Engineer: The target is the YopX protein domain-containing protein from Helcococcus ovis: MNIILCLSKNKGFTFFNQRQSFDRNMIFDMIMHVNNRKLYISNYTKKLFDNLEINLENIFVLDKHNKEQIGEDDFIFIEKKEELIFFENAPKEIVVYNWNREYPTDYYFEFDFSDYLKIKEECIVGNSHEEITKIVYKK

The starting nanobody, numbered sequentially like the target, is: EVQLVESGGGVVQPGGSLRLSCVASRITYPLILMAWYRQTPGNQRDWLATINIVGMKIYADSVKGRFTVSRDNAKNTVYLQMNSLRPEDTALYYCRDEDNGYWGQGTLVTVSS

A model of the two together, with the target as the first chain:
Amino acid sequence: MNIILCLSKNKGFTFFNQRQSFDRNMIFDMIMHVNNRKLYISNYTKKLFDNLEINLENIFVLDKHNKEQIGEDDFIFIEKKEELIFFENAPKEIVVYNWNREYPTDYYFEFDFSDYLKIKEECIVGNSHEEITKIVYKK
Amino acid sequence: EVQLVESGGGVVQPGGSLRLSCVASRITYPLILMAWYRQTPGNQRDWLATINIVGMKIYADSVKGRFTVSRDNAKNTVYLQMNSLRPEDTALYYCRDEDNGYWGQGTLVTVSS
């Protein structure tokens, strides 16, 4: 399985256990990146997608009691620390969207990418952000 | 039912270091998500750090840069390396199996000059 996450410049993940930011263009880039593969999101993320009127057949809600339905090539977009429960094996692909800003932060993400090759780094023009850096890591 | 046993607590001077261990036994399932908490008398337990089985880590702002969580899956052990200790780090430290909600008994850390 594969992971997608957003980080601030200072590797922040949340503030008051909530997302630090969102951007419509970043979300559309994520959807295009996943393409025809399945994208799994939490109920927390589902509320954001509903507000943005995103309703696609390849988007599914995470279920802690049915983890086996998540396939080897599927993506999980994570926004909260509790969602790390879904990764029983190291992801094949890791997609990081960096906000390129320092946000107020209560929770910081850390992972050792030494077993991964950075295969892509590109700039995305955001809807509400001047520039978002997308980095793709592959084993 | 998993059993979690913390160790490595003790008395240390400010600026010092300690390494805590959490050894899990009676395991019948993978310990996917493990965490460290601490508690002072009369207060709720404060979350410090989380680590999943593949080494993804999240830290609370209060310990970022000073504490490092790690694990050895072959030994069913989770560690908390605590550096640059301060008097406000004095607490009872617990590990937790976040998926199943089981706690260890705790190990006491006292930072005092």

Analyst: All structures and outcomes here are computed predictions, untested by experiment.

Engineer: The binder's Ile58 touches target Phe13, Lys81, Leu84, Tyr107 and Phe109, while its Tyr59 pairs backbones with target Tyr108 and touches Glu110. Does I58V with Y59R leave predicted binding unchanged?

Analyst: Yes, essentially, so the start remains the running best. Val58 loses target Leu84 and Phe109, and binder Lys64 leaves Tyr108. Arg59 keeps the backbone bond, rests against Tyr108 and forms a salt bridge with Glu110. Gains and losses may cancel, or both may be minor.

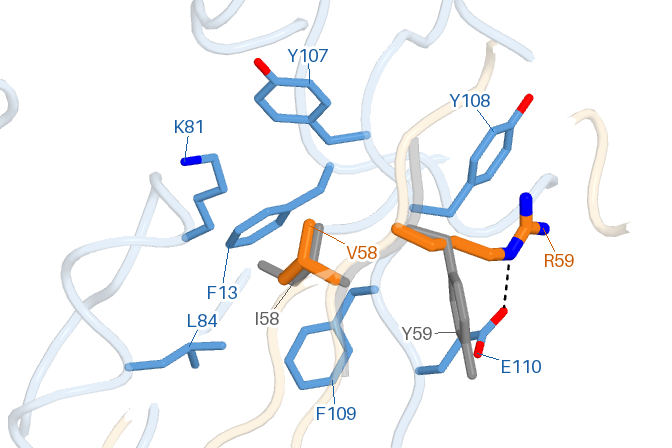
I58V and Y59R near target Phe13, Leu84, Phe109 and Glu110, with old side chains gray, new ones orange and target residues blue. Dashes in these pictures mark polar contacts in a single prediction; the text follows the consensus of the predictions, so the two can differ.

Engineer: Binder Ile32 lies against target Ile85 and Glu88. What is your verdict on I32Y, together with Y59H beside target Tyr108 and Glu110?

Analyst: Unfavourable; predicted binding goes down. Tyr32 keeps Glu88 but loses Ile85, and His59 retains only the backbone bond. Either loss of packing could be responsible.

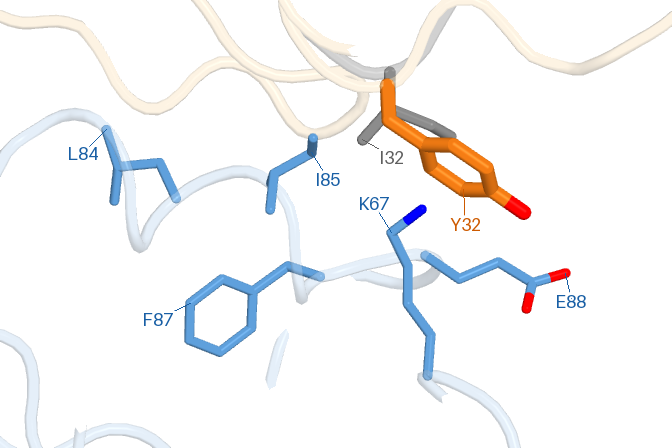
I32Y beside target Ile85 and Glu88.

Engineer: Binder Val54 contacts target Asn89 and Ala90, and binder Gly55 grazes Glu110 and Phe111. Can the V54T, G55R variant out-bind the running best?

Analyst: No, it is predicted to fall far short. No reliable binding pose emerges, so there are no new contacts to read. Threonine's hydroxyl may suit that target loop poorly, or losing glycine may strain the binder's turn.

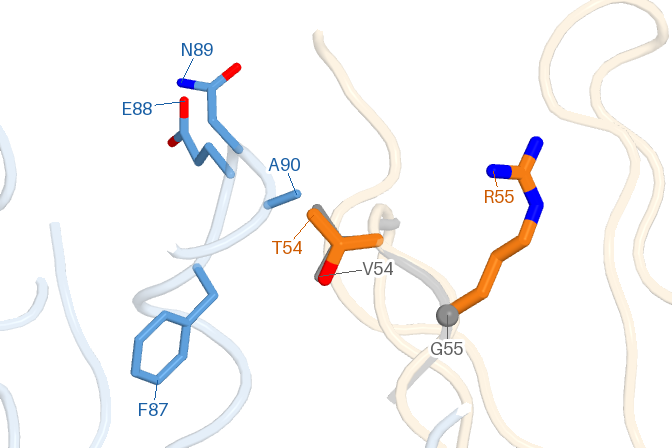
V54T and G55R, laid onto the earlier design's pose, near target Asn89 and Ala90.

Engineer: Does I32W alone, replacing the binder's contact with target Ile85 and Glu88, leave binding unchanged?

Analyst: No, modelled binding goes down. Trp32 touches target Lys67 and Glu88 but loses Ile85, as tyrosine did. A broad ring probably fits against that aliphatic side chain less well than isoleucine does.

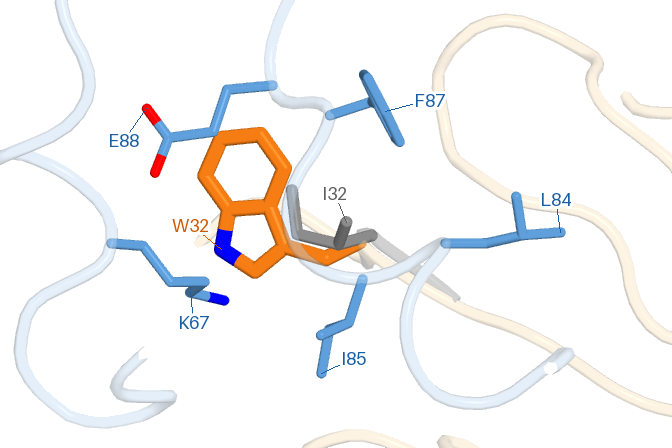
I32W among target Lys67, Ile85 and Glu88.

Engineer: Binder Thr50 only brushes target Lys81, much as binder Gly55 does Glu110 and Phe111. How would you judge T50I with G55R?

Analyst: Favourably; predicted binding goes up, and this becomes the running best. Ile50 skims target Lys81 and Leu84, and Arg55 stays as marginal as glycine was. Elsewhere, binder Ile58 gains target Tyr108 and binder Ala60 gains Tyr107, so the binder may settle better against that strand. Neither substitution can be credited alone, but Arg55 is tolerated here, which casts suspicion on V54T earlier.

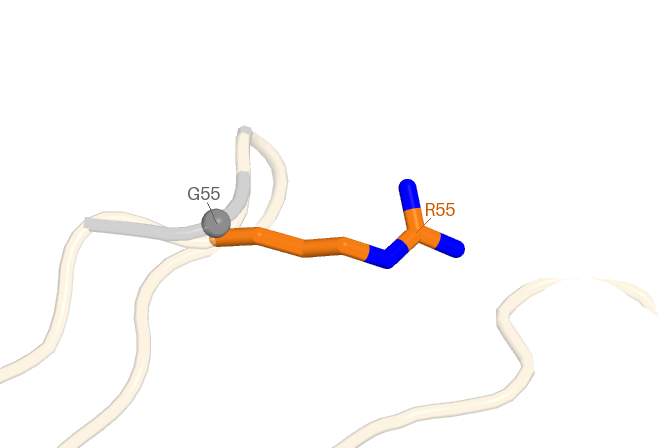
G55R, with no target residue close enough to be drawn.

Engineer: From that design, can I32M with V54K bind more tightly? The binder's Ile32 meets target Ile85 and Glu88, and its Val54 meets Asn89 and Ala90.

Analyst: No, computed binding is far weaker, and the binder cannot be placed with confidence. A long, charged lysine may fit badly where valine sat, though methionine could contribute too.

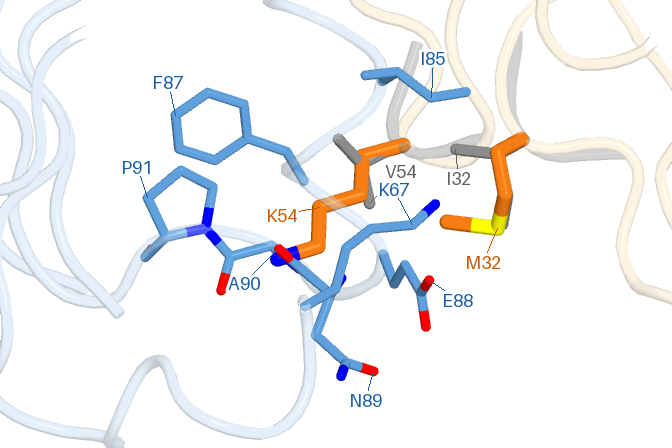
V54K and I32M, laid onto the earlier design's pose, near target Ile85, Glu88, Asn89 and Ala90.

Engineer: Binder Ile58 now touches target Phe13, Lys81, Leu84, Tyr107, Tyr108 and Phe109. Does I58V by itself leave binding unchanged?

Analyst: Yes, predicted binding is about level, and isoleucine stays. Val58 gives up Leu84 and Tyr108 but holds the rest. A slightly smaller hydrophobic side chain seems adequate for this pocket.

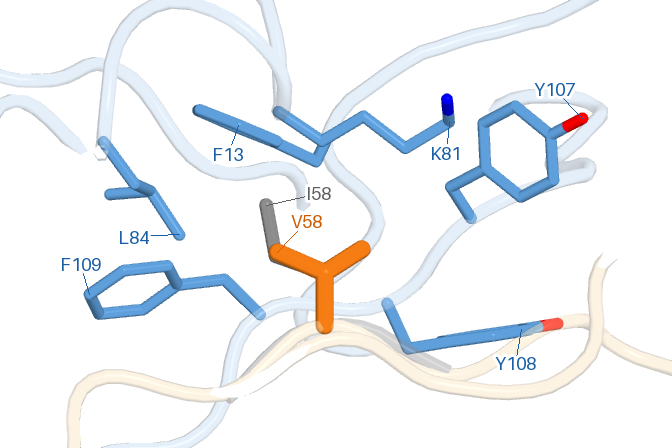
I58V surrounded by target Phe13, Lys81, Leu84, Tyr107 and Phe109.

Engineer: What verdict would you give I58L in that same pocket, plus Y59M, where the binder's tyrosine bonds to the backbone of target Tyr108 and leans on Glu110?

Analyst: Favourable; modelled binding rises, and both are carried forward. Leu58 touches target Phe13, Lys81, Leu84 and Phe109, and Met59 keeps tyrosine's contacts. Binder Leu33 loses target Glu82, and binder Asn52 stops packing against Leu84. These contacts do not explain the gain, though leucine's shape may suit the pocket better.

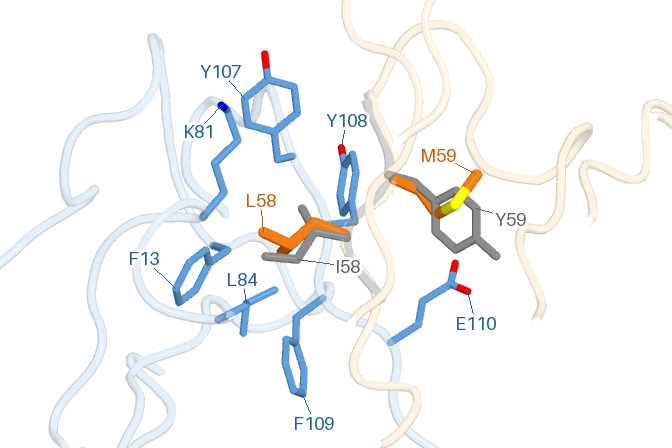
I58L and Y59M with target Phe13, Leu84, Tyr108, Phe109 and Glu110.

Engineer: L58A shortens that pocket leucine, and M59Y restores tyrosine beside target Tyr108 and Glu110. Can this variant out-bind the running best?

Analyst: No, it is expected to fall short. Ala58 hardly reaches target Lys81, Tyr108 and Phe109, while Tyr59 keeps methionine's contacts. An emptied hydrophobic pocket is the likely cost, although the reversion may share the blame.

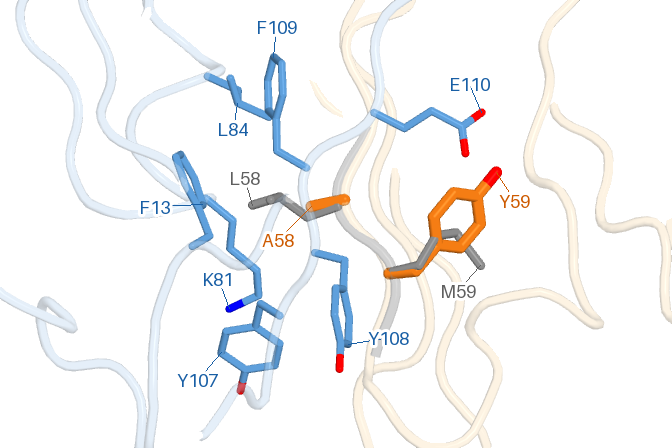
L58A and M59Y near target Phe13, Lys81, Tyr108 and Phe109.

Engineer: Does that same M59Y leave binding unchanged when paired with I32H, at the binder's contact with target Ile85 and Glu88?

Analyst: No, predicted binding drops. His32 keeps both neighbours, and Tyr59 adds a hydrogen bond to target Glu110. However, binder Asp61 loses its packing against target Asp106, and binder Asp99 loses its hydrogen bond and salt bridge to target Lys64. The binder may have shifted subtly.

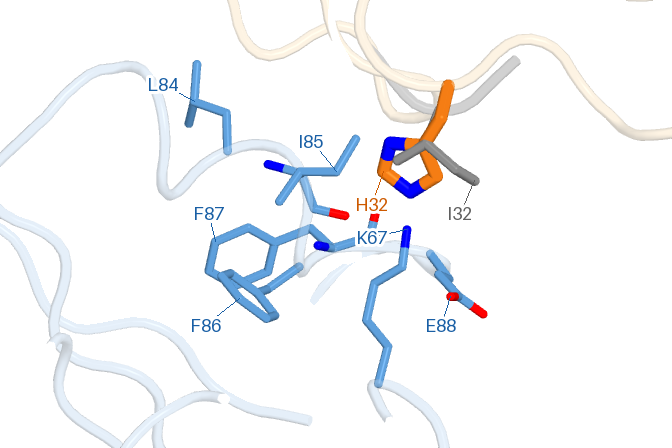
I32H next to target Ile85 and Glu88.

Engineer: Binder Leu33 rests on target Leu84 and Ile85, and binder Asn52 hydrogen-bonds to the Leu84 backbone. What is your verdict on L33A with N52G?

Analyst: Strongly unfavourable; computed binding falls sharply. Ala33 keeps only Ile85, and Gly52 loses the hydrogen bond. The binder's Ile50 picks up target Leu84, but its Met56 loses that contact and its Asp99 loses the salt bridge to target Lys64. Trimming both side chains probably loosens the grip on this helix.

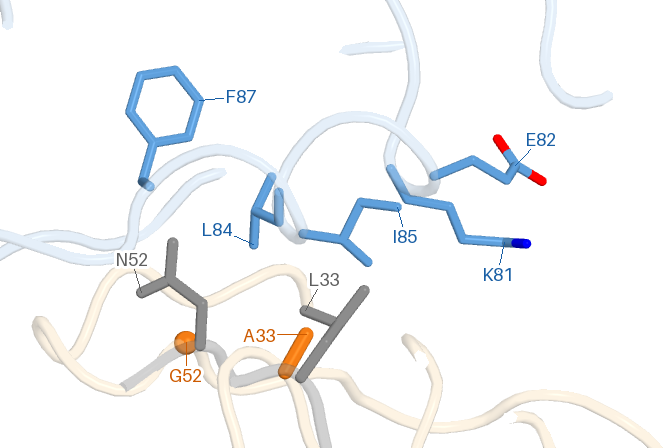
L33A and N52G beside target Leu84 and Ile85.

Engineer: In the running best, binder Ile50 makes only glancing contact with target Leu84. Can the I50G variant out-bind it?

Analyst: Yes, it is predicted to, and it becomes the running best. Gly50 has no consistent target contact, so contacts offer no explanation. Glycine may give neighbouring binder residues room to settle. The isoleucine adopted earlier appears dispensable.

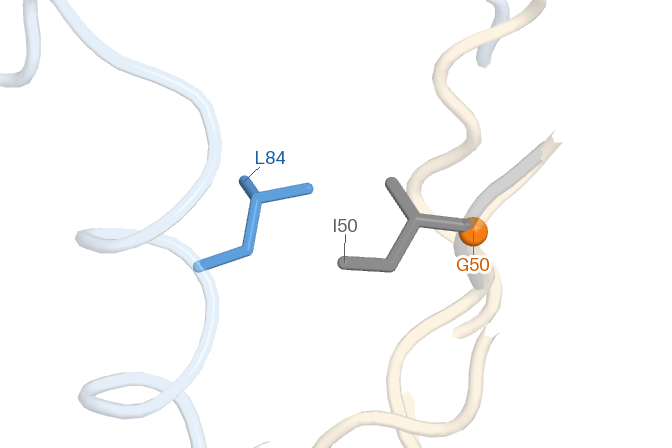
I50G near target Leu84.

Engineer: Binder Lys57 pairs backbones with target Glu110 and lies against it, while binder Ile32 still meets Ile85 and Glu88. Does I32L with K57T leave binding unchanged?

Analyst: No, modelled binding goes down. Leu32 keeps both contacts and adds target Lys67, and binder Asn52 regains packing against Leu84. Thr57 keeps the backbone pairing but trades packing for another hydrogen bond to Glu110. Losing lysine's positive charge beside that glutamate may hurt, as may the altered branching at position 32.

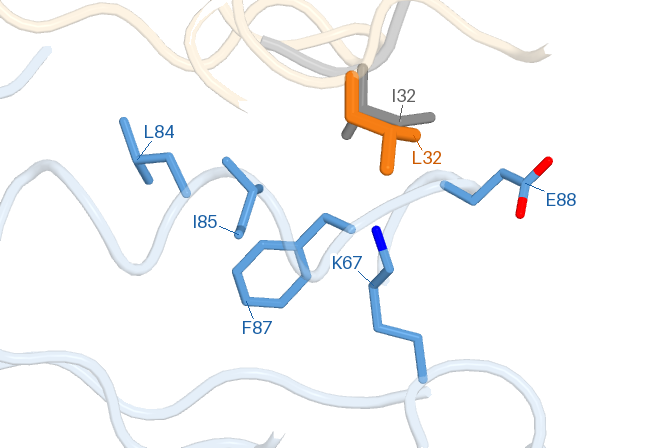
I32L with target Lys67, Ile85 and Glu88.

Engineer: How would you judge L33Q alone, replacing the binder leucine that sits on target Leu84 and Ile85?

Analyst: Very unfavourably; predicted binding is far weaker, with no dependable pose. This isolates position 33, and suggests that a polar amide cannot stand in for leucine on that hydrophobic patch.

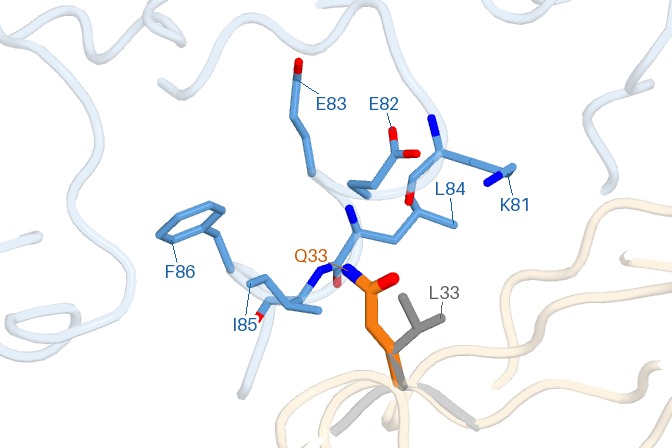
L33Q, laid onto the earlier design's pose, beside target Leu84 and Ile85.

Engineer: L33D replaces the same leucine, and R55W replaces the binder arginine skirting target Glu110 and Phe111. Can this variant out-bind the running best?

Analyst: No, it falls far short in the predictions, and the pose changes. Asp33 now touches and hydrogen-bonds to target Tyr107, while Trp55 meets Ala90. Burying a charge against Leu84 and Ile85 is probably too costly, consistent with the glutamine result, though tryptophan's part is unresolved.

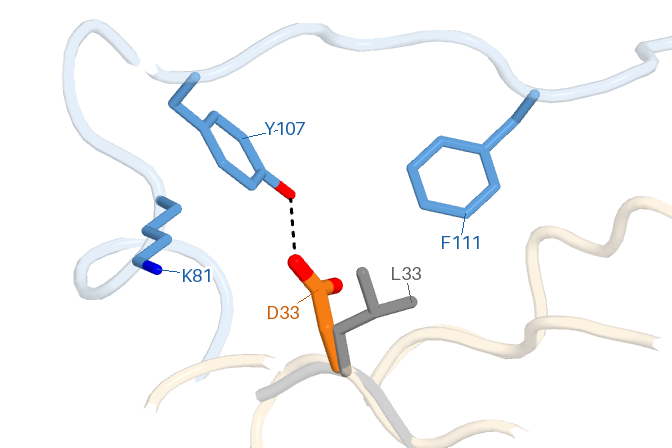
L33D, with the old binder laid onto the new pose, near target Lys81, Tyr107 and Phe111.

Engineer: Binder Val54 touches target Asn89 and Ala90. Binder Asp99 makes a backbone hydrogen bond to target Lys64, a salt bridge with Lys67 and a contact with Ile85. Does V54A with D99A leave binding unchanged?

Analyst: No, predicted binding declines. Ala54 only skims the target loop and Phe111, and Ala99 loses both polar bonds. Binder Met56 trades target Leu84 for Ile94, and binder Met59 gains packing against Glu110. Weaker loop packing, the missing salt bridge or both could explain the decline.

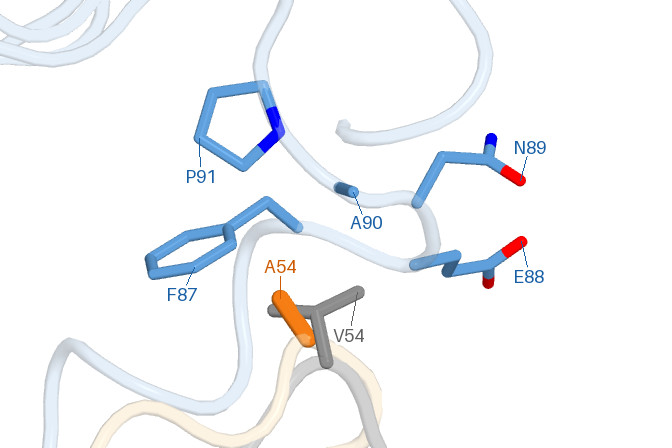
V54A beside target Phe87, Asn89, Ala90 and Pro91.

Engineer: Which design is best overall?

Analyst: The one carrying T50G, G55R, I58L and Y59M relative to the start. It has a confidently modelled interface and is predicted to bind far better than the starting nanobody: EVQLVESGGGVVQPGGSLRLSCVASRITYPLILMAWYRQTPGNQRDWLAGINIVRMKLMADSVKGRFTVSRDNAKNTVYLQMNSLRPEDTALYYCRDEDNGYWGQGTLVTVSS

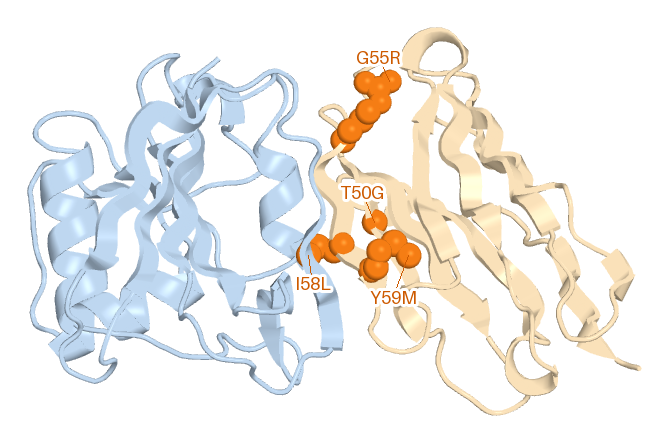
The whole final complex, with the target pale blue, the binder pale orange and side chains that differ from the start as orange spheres.

Engineer: What does this target want from a binder?

Analyst: The predictions favour aliphatic side chains on its hydrophobic patches: binder Ile32 and Leu33 on the target's Leu84 and Ile85 helix, Val54 against its Asn89 and Ala90 loop, and Leu58 in its Phe13 and Phe109 pocket, accompanied by Met59. Binder Trp47 and Met56 also supply packing, though neither is varied.

They also favour keeping the polar links. The backbones of binder Lys57, Met59 and Asp61 pair with target Glu110, Tyr108 and Asp106, binder Asn52 bonds to target Leu84, and binder Asp99 offers a negative charge to target Lys67. Binder position 50 does best with glycine, and 55 accepts arginine.

The predictions argue against polar or charged residues at binder position 33 and large rings at 32. Less certainly, because those substitutions come in pairs, they also disfavour polar residues at 54 and trimming 33, 52, 54, 58 or 99 to alanine or glycine.